# Mutating a minibinder against a DUF7678 domain-containing protein

Our target was a DUF7678 domain-containing protein, or possibly one domain of it. Its site spanned several strands and nearby loops, mixing aromatic side chains with charges of both signs.

Target sequence: MWSEGSIKIGSDNFRYWVKHYNEGSQYGIDKGRISKLTLKRHGETVCNYDRGWDIEPADKSTATALAILMKDYN

The 74-residue minibinder began as: MTEEDMYDLLEPGEGYRPEKKMKRILEYGGNDIKRVKRLAKKALKRLEKEGDEKSVKFAKEFLKFLEEEKKKRQ

Here is the predicted structure of the unmutated complex.
Amino acid sequence: MWSEGSIKIGSDNFRYWVKHYNEGSQYGIDKGRISKLTLKRHGETVCNYDRGWDIEPADKSTATALAILMKDYN
Amino acid sequence: MTEEDMYDLLEPGEGYRPEKKMKRILEYGGNDIKRVKRLAKKALKRLEKEGDEKSVKFAKEFLKFLEEEKKKRQ
Repeated sequence: MWSEGSIKIGSDNFRYWVKHYNEGSQYGIDKGRISKLTLKRHGETVCNYDRGWDIEPADKSTATALAILMKDYN
Repeated sequence: MTEEDMYDLLEPGEGYRPEKKMKRILEYGGNDIKRVKRLAKKALKRLEKEGDEKSVKFAKEFLKFLEEEKKKRQ
């Protein structure tokens, strides 16, 4: 199941796309429900998980956005 | 690796990285090119039936990648 939307952290606006399941798996973030996750800011991919980390958050606002998505979907 | 695993792995996300993704899929299949190729062909038929054009395109690219990997290892 895909969910998408926007998150605003301070002055930063993120678009997100999250593939999630009803149960966690060994392929999910922290063995959770999220198998794929993308965060974009101004069209740039700043966080990407695809059954493994490709791009981890490099700043606090991106890490905060990820934490919110994990609370909502993981 | 199951058919459902392959079906999910062949679906690109918004931030996907084709080369990393193809290598990751092969690694999840234990670098067993013959078995991974068989699973990918089954998943491709299902993806074509469902009309997921982005995943179909990636799956075809992945099959080409597997053929090239097979030649490199001969």

The structures and outcomes here all came from computation, and none was checked at the bench. In each round, a script mutated the best binder so far, our working design, and mutations were carried forward only if the variant scored above it.

## Round 1: Asp5Gln and Arg24Asn

Asp5Gln with Arg24Asn was predicted to be very harmful. Binder Asp5, in helix 1, had formed a salt bridge with target Arg51. Binder Arg24, in helix 2, had bridged to target Asp54, rested on Gly52 and hydrogen-bonded to the Asp50 backbone. With both charges gone, no reliable binding pose emerged, though either mutation could have been responsible.

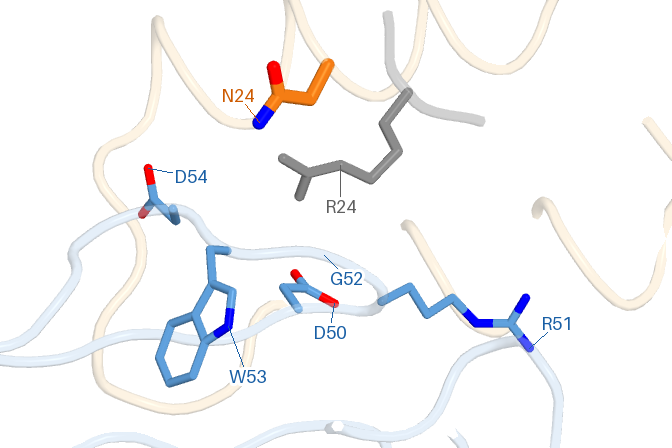
Arg24Asn beside target Asp50, Gly52 and Asp54, with the old side chain gray, the new one orange and target residues blue. The close-ups each come from a single predicted structure, whose polar contacts are dashed; only those that persist from model to model count as bonds in the text.

## Round 2: Asp5Glu and Glu11Ala

Asp5Glu plus Glu11Ala scored far below the working design. From the binder's loop, Glu11 had paired with target Lys19 and Lys36, while touching and hydrogen-bonding to Trp2. Alanine could not supply those side-chain bonds, but the complex was uncertain, and the longer acid at position 5 may also have mattered.

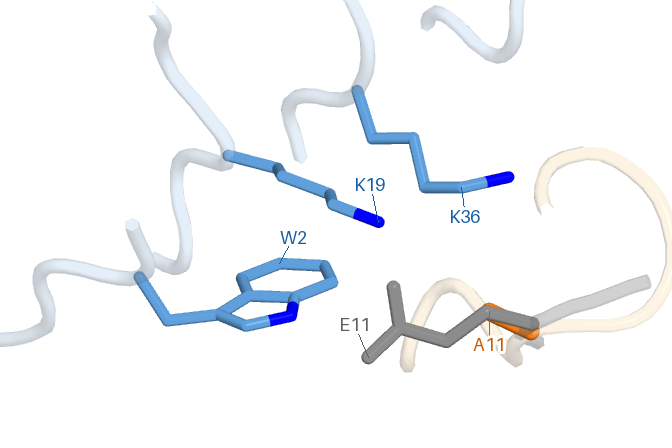
Glu11Ala with target Trp2, Lys19 and Lys36.

## Round 3: Leu9Asp

Leu9Asp was expected to hurt badly. This helix 1 leucine had lain against target Arg51, and the variant found no convincing placement. An acid might seem a natural partner for arginine, but nonpolar contact along the arginine's side chain probably mattered more here.

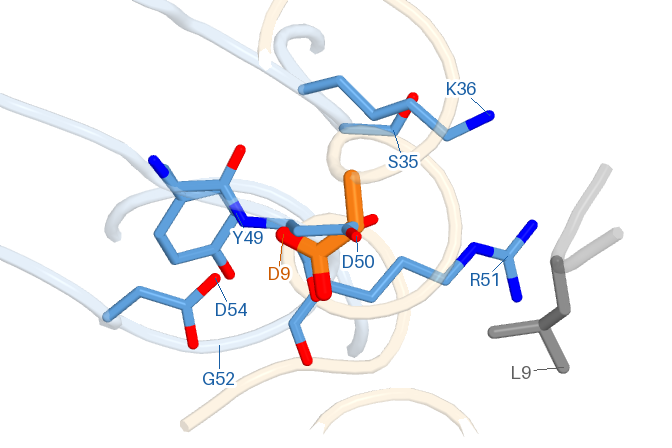
Leu9Asp, overlaid on the earlier pose, near target Lys36, Asp50 and Arg51.

## Round 4: Glu11Leu and Arg24Glu

Together, Glu11Leu and Arg24Glu were computed to be strongly unfavorable. One removed the partner of target Lys19 and Lys36, and the other put an acid where arginine had met target Asp54. Lost attraction and new repulsion were plausible causes, with no dependable structure to confirm them.

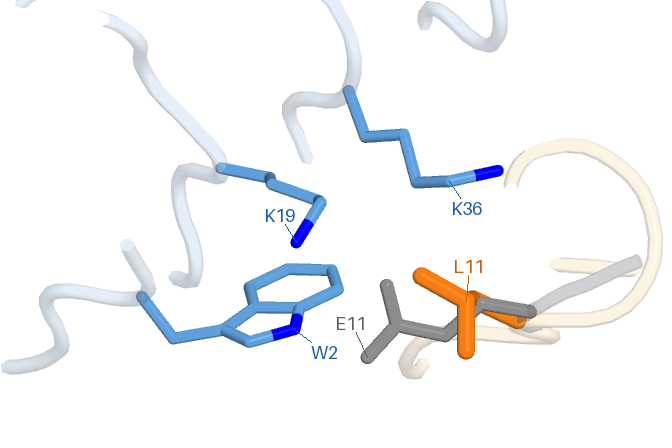
Glu11Leu beside target Trp2, Lys19 and Lys36.

## Round 5: Asp8Glu and Glu14Asp

The pair Asp8Glu and Glu14Asp scored below the working design. Binder Asp8, in helix 1, had engaged target Lys19, Lys36, Arg51 and Tyr21, while the binder's loop residue Glu14 lay against target Trp17 and Thr38. Both charges survived, yet the pose became uncertain, suggesting that length mattered at one position or both.

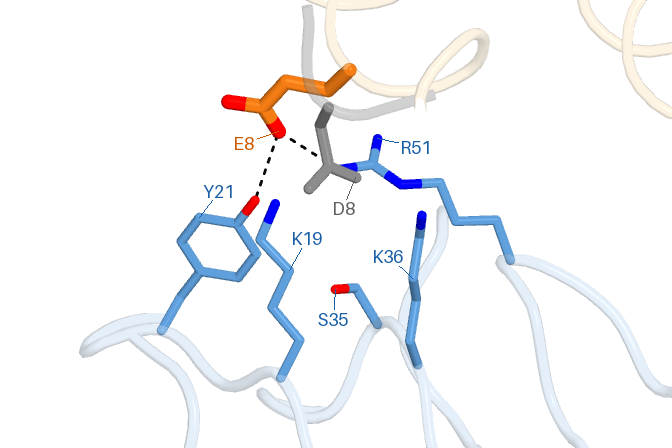
Asp8Glu among target Lys19, Tyr21, Lys36 and Arg51.

## Round 6: Arg24Pro

Arg24Pro was predicted to be harmful, and gave no trustworthy complex. Proline could not reproduce arginine's bonds to target Asp50 and Asp54, and it may also have distorted helix 2.

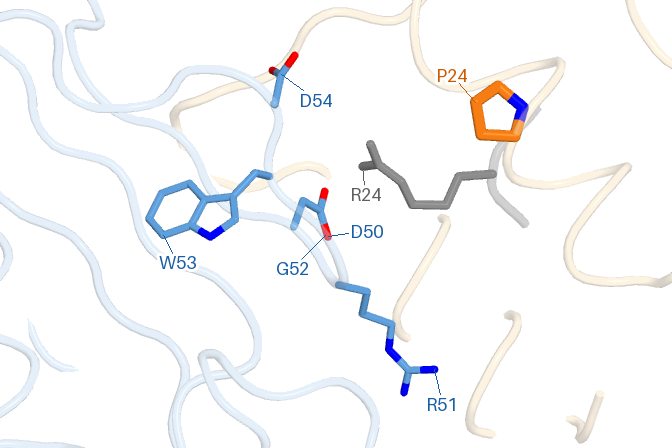
Arg24Pro near target Asp50, Gly52 and Asp54.

## Round 7: Arg17Gln

Arg17Gln was predicted to be very helpful, and it entered the working design. In the binder's loop, arginine had leaned on target Ile55, whereas the shorter, neutral glutamine leaned on Asp54. That small shift did not explain so large a gain.

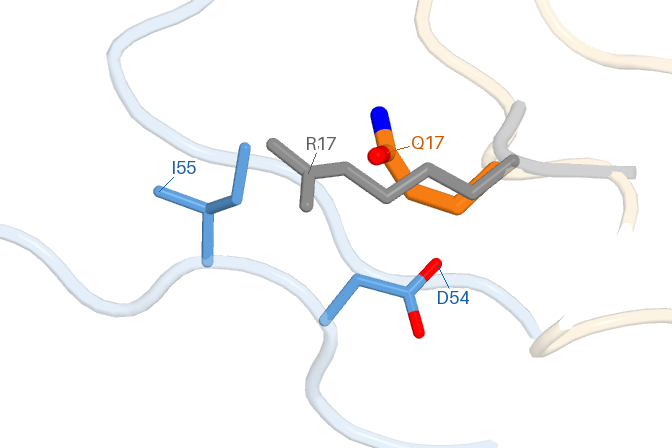
Arg17Gln with target Asp54 and Ile55.

## Round 8: Pro12Val

Pro12Val scored above the working design and was kept. This loop proline had only grazed target Trp2, and valine brushed both Trp2 and Lys36. With so little contact, the benefit may have come from freeing the backbone of proline's ring.

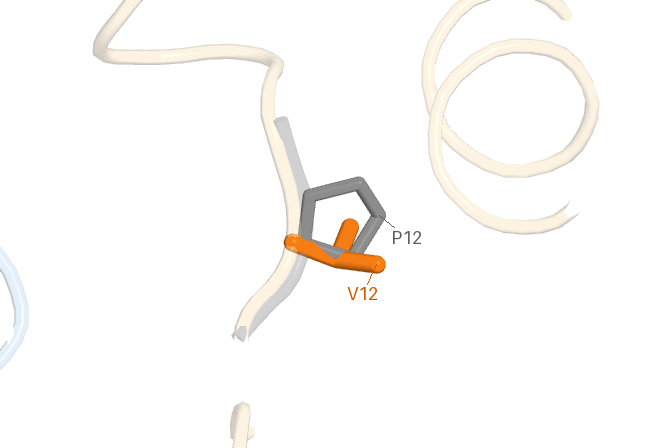
Pro12Val, with no target residue near enough to be drawn.

## Round 9: Glu11Asn and Arg24Gly

Combining Glu11Asn with Arg24Gly was expected to hurt greatly. The charges that had paired with target Lys19, Lys36 and Asp54 disappeared, and glycine may have loosened helix 2. The binder could no longer be placed with confidence.

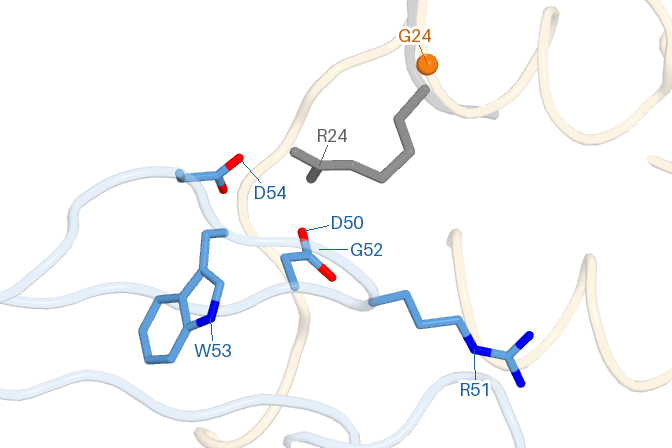
Arg24Gly, overlaid on the earlier pose, near target Asp50, Trp53 and Asp54.

## Round 10: Gln17His

Gln17His was computed to be unfavorable. Glutamine had touched target Asp54, and histidine reached Asn48 and Ile55 as well. However, binder Glu11 lost its bridge to target Lys36, and binder Gly15 its backbone bond to target Asn48. Accommodating the ring may have displaced the loop.

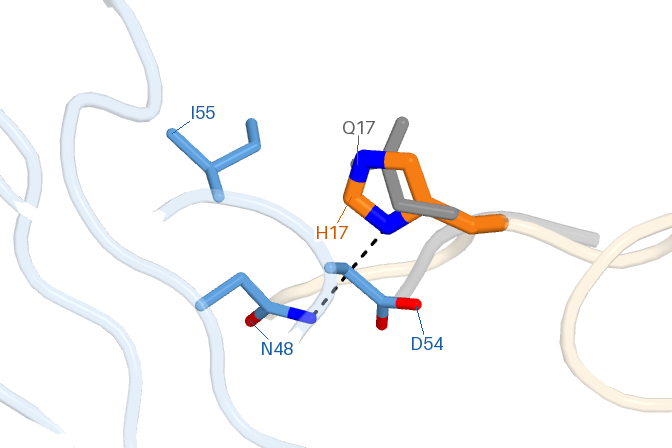
Gln17His beside target Asn48, Asp54 and Ile55.

## Round 11: Lys21Asn

Lys21Asn scored far below the working design. This helix 2 lysine had bridged to target Asp50, despite sitting near the positive target Lys36. Asparagine offered Asp50 only a hydrogen bond. Binder Glu11 also lost its bridge to target Lys36, and binder Lys20 its bond to the target Asp54 backbone. The attraction had apparently outweighed the nearby repulsion.

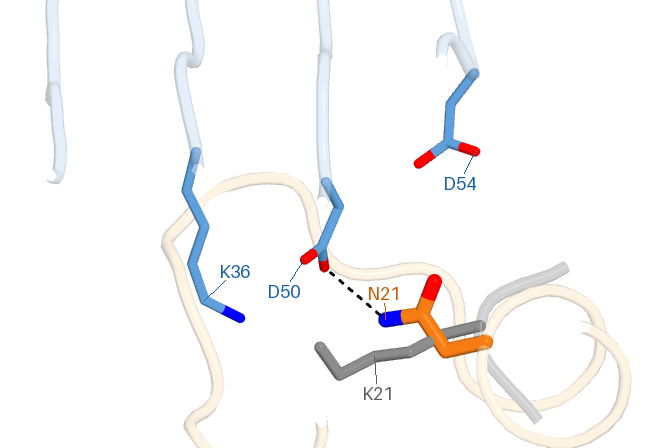
Lys21Asn with target Lys36, Asp50 and Asp54.

## Round 12: Arg24Leu

Arg24Leu was predicted to be severely harmful. Arginine had by now been bonding to the backbones of target Asp50 and Trp53, besides pairing with Asp54, and without it the pose was unresolved. Since leucine generally suits helices, this pointed to the lost polar contacts.

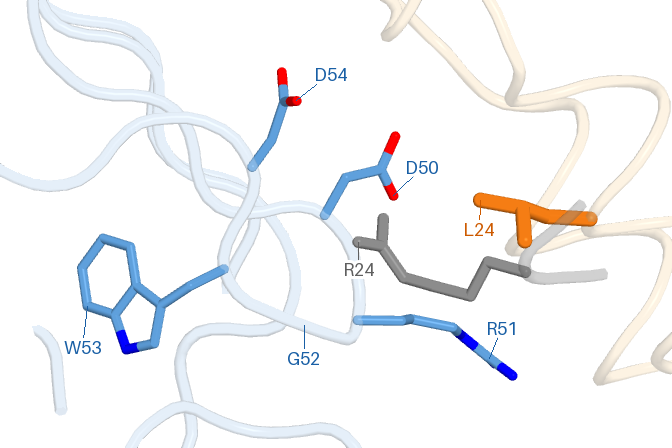
Arg24Leu near target Asp50, Trp53 and Asp54.

## Round 13: Glu11Asp and Arg24Ser

Glu11Asp with Arg24Ser was computed to be highly unfavorable. The shorter acid still reached target Trp2 and Lys19 but lost the Lys36 salt bridge, and serine held none of arginine's contacts. Binder Glu14 and Gly15 let go of target Thr38, and Glu14 of target Lys40. A new bridge from binder Lys20 to target Asp54 evidently did not compensate.

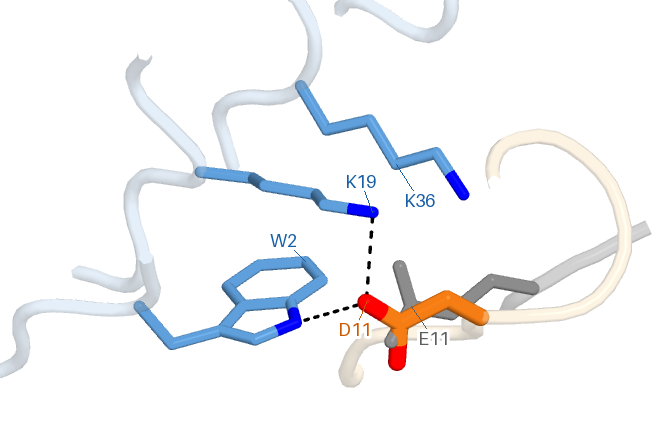
Glu11Asp beside target Trp2, Lys19 and Lys36.

## Round 14: Asp8His

Asp8His was predicted to be harmless but no improvement, so aspartate stayed. Histidine kept the hydrogen bonds to target Tyr21 and Lys36 while giving up the bridges to Lys19 and Arg51. Bridges from binder Asp5 to target Arg51 and binder Glu11 to target Lys36 went too. The contacts left this tolerance unexplained.

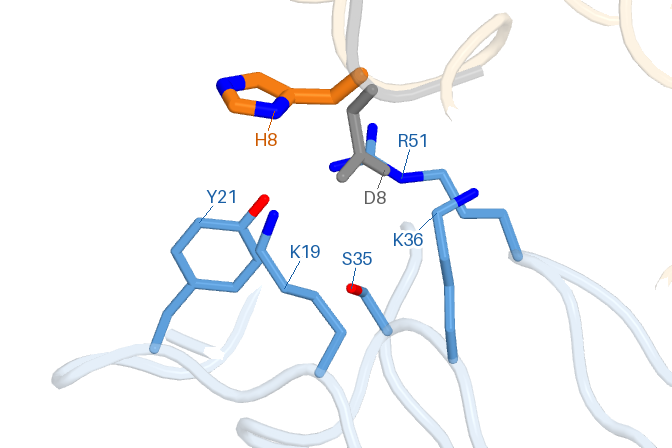
Asp8His among target Lys19, Tyr21, Lys36 and Arg51.

## Round 15: Glu14Arg and Tyr28Gln

Glu14Arg and Tyr28Gln together were expected to hurt substantially, and yielded no credible pose. Binder Glu14 had been pairing with target Lys40, so arginine may have been repelled. Binder Tyr28, in helix 2, had rested against target Tyr27 and Arg51 and bonded to the latter's backbone. This round could not separate the two effects.

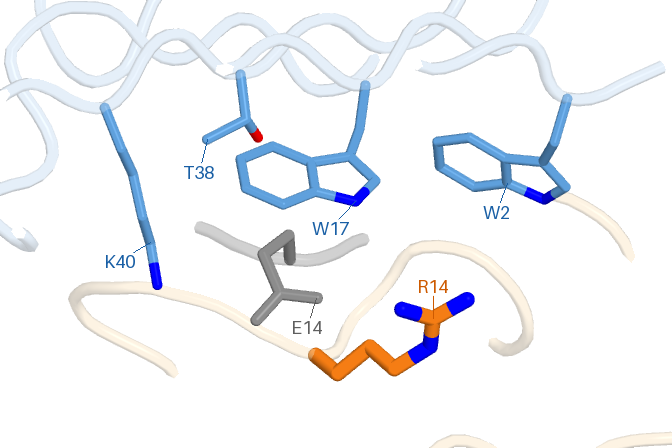
Glu14Arg, overlaid on the earlier pose, near target Trp17, Thr38 and Lys40.

## Round 16: Asp5Glu and Glu14Asp

With Asp5Glu and Glu14Asp, the binder scored far below the working design. The original acids had paired with target Arg51 and Lys40, respectively. Changing their lengths left the complex in doubt, again suggesting that reach mattered as well as charge.

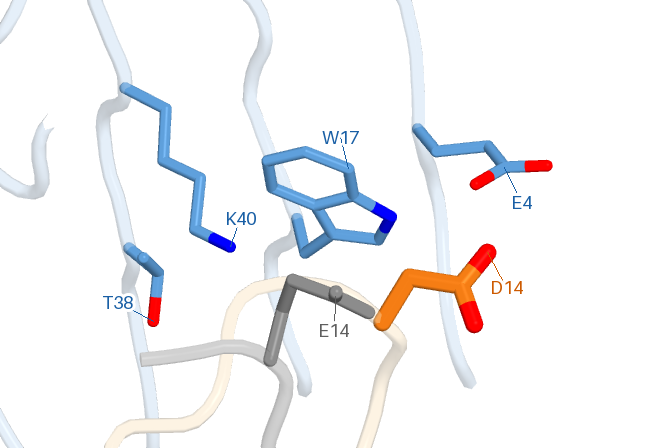
Glu14Asp with target Trp17, Thr38 and Lys40.

## Round 17: Tyr28Ser

Tyr28Ser scored about level with the working design and was not adopted. Serine made no lasting contact with target Tyr27 or Arg51, while binder Arg24 settled against target Arg51 and lost its bond to Trp53. The aromatic ring appeared dispensable.

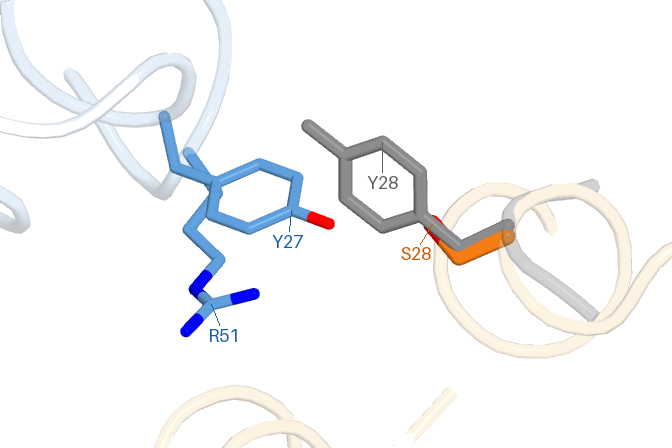
Tyr28Ser beside target Tyr27 and Arg51.

## Round 18: Gly15Ser and Tyr28Gln

Gly15Ser with Tyr28Gln was computed to be favorable, and both were kept. The loop glycine had made backbone bonds to target Thr38 and Asn48. Serine retained the latter, and also touched and hydrogen-bonded to target Thr45. Glutamine preserved the contact with target Tyr27 and the bond to the Arg51 backbone.

Nearby, binder Lys20 exchanged its bond to the target Asp54 backbone for one to Trp53's and a salt bridge with Asp54, and binder Arg24 gained contact with target Arg51. Neither mutation was tried alone, so the credit belonged to the pair.

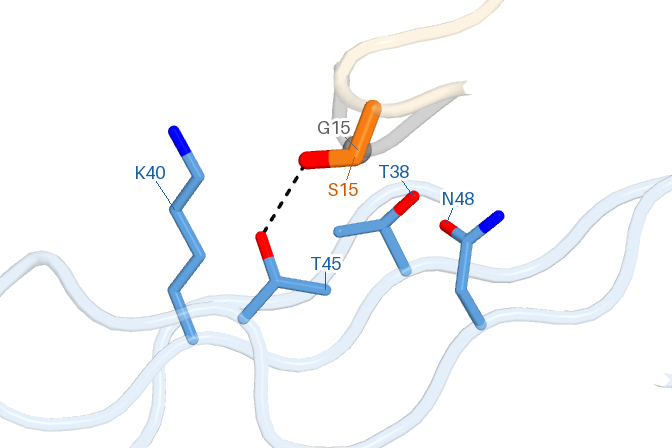
Gly15Ser with target Thr38, Lys40, Thr45 and Asn48.

## The final design

The best design carried Pro12Val, Gly15Ser, Arg17Gln and Tyr28Gln. It scored far above the start, with a confidently predicted interface.

Final sequence: MTEEDMYDLLEVGESYQPEKKMKRILEQGGNDIKRVKRLAKKALKRLEKEGDEKSVKFAKEFLKFLEEEKKKRQ

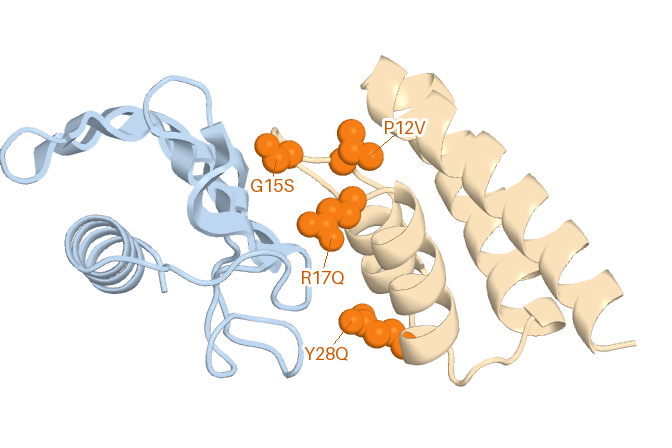
The final complex, with the target pale blue, the binder pale orange and side chains that differ from the start as orange spheres.

## What this target wanted from a binder

The predictions favored acids facing the target's basic residues: binder Asp5 at target Arg51, binder Glu11 at target Lys19 and Lys36, and binder Glu14 at target Lys40. Every variant that altered their length or charge fared worse, although always in a double mutation. Binder Asp8, despite its many contacts, tolerated histidine.

Single mutations gave clearer support for nonpolar binder Leu9 against target Arg51, and for positive binder Lys21 and Arg24 facing target Asp50 and Asp54, with the arginine also bonding to the target's backbone. In the binder's loop, the predictions preferred valine to proline at 12, and glutamine to arginine or histidine at 17. Serine at 15 was favored jointly with glutamine at 28, where no ring was needed.

The changes to avoid, by these predictions, were an acid at binder position 9, a neutral amide at 21 and, most consistently, the loss of arginine at 24.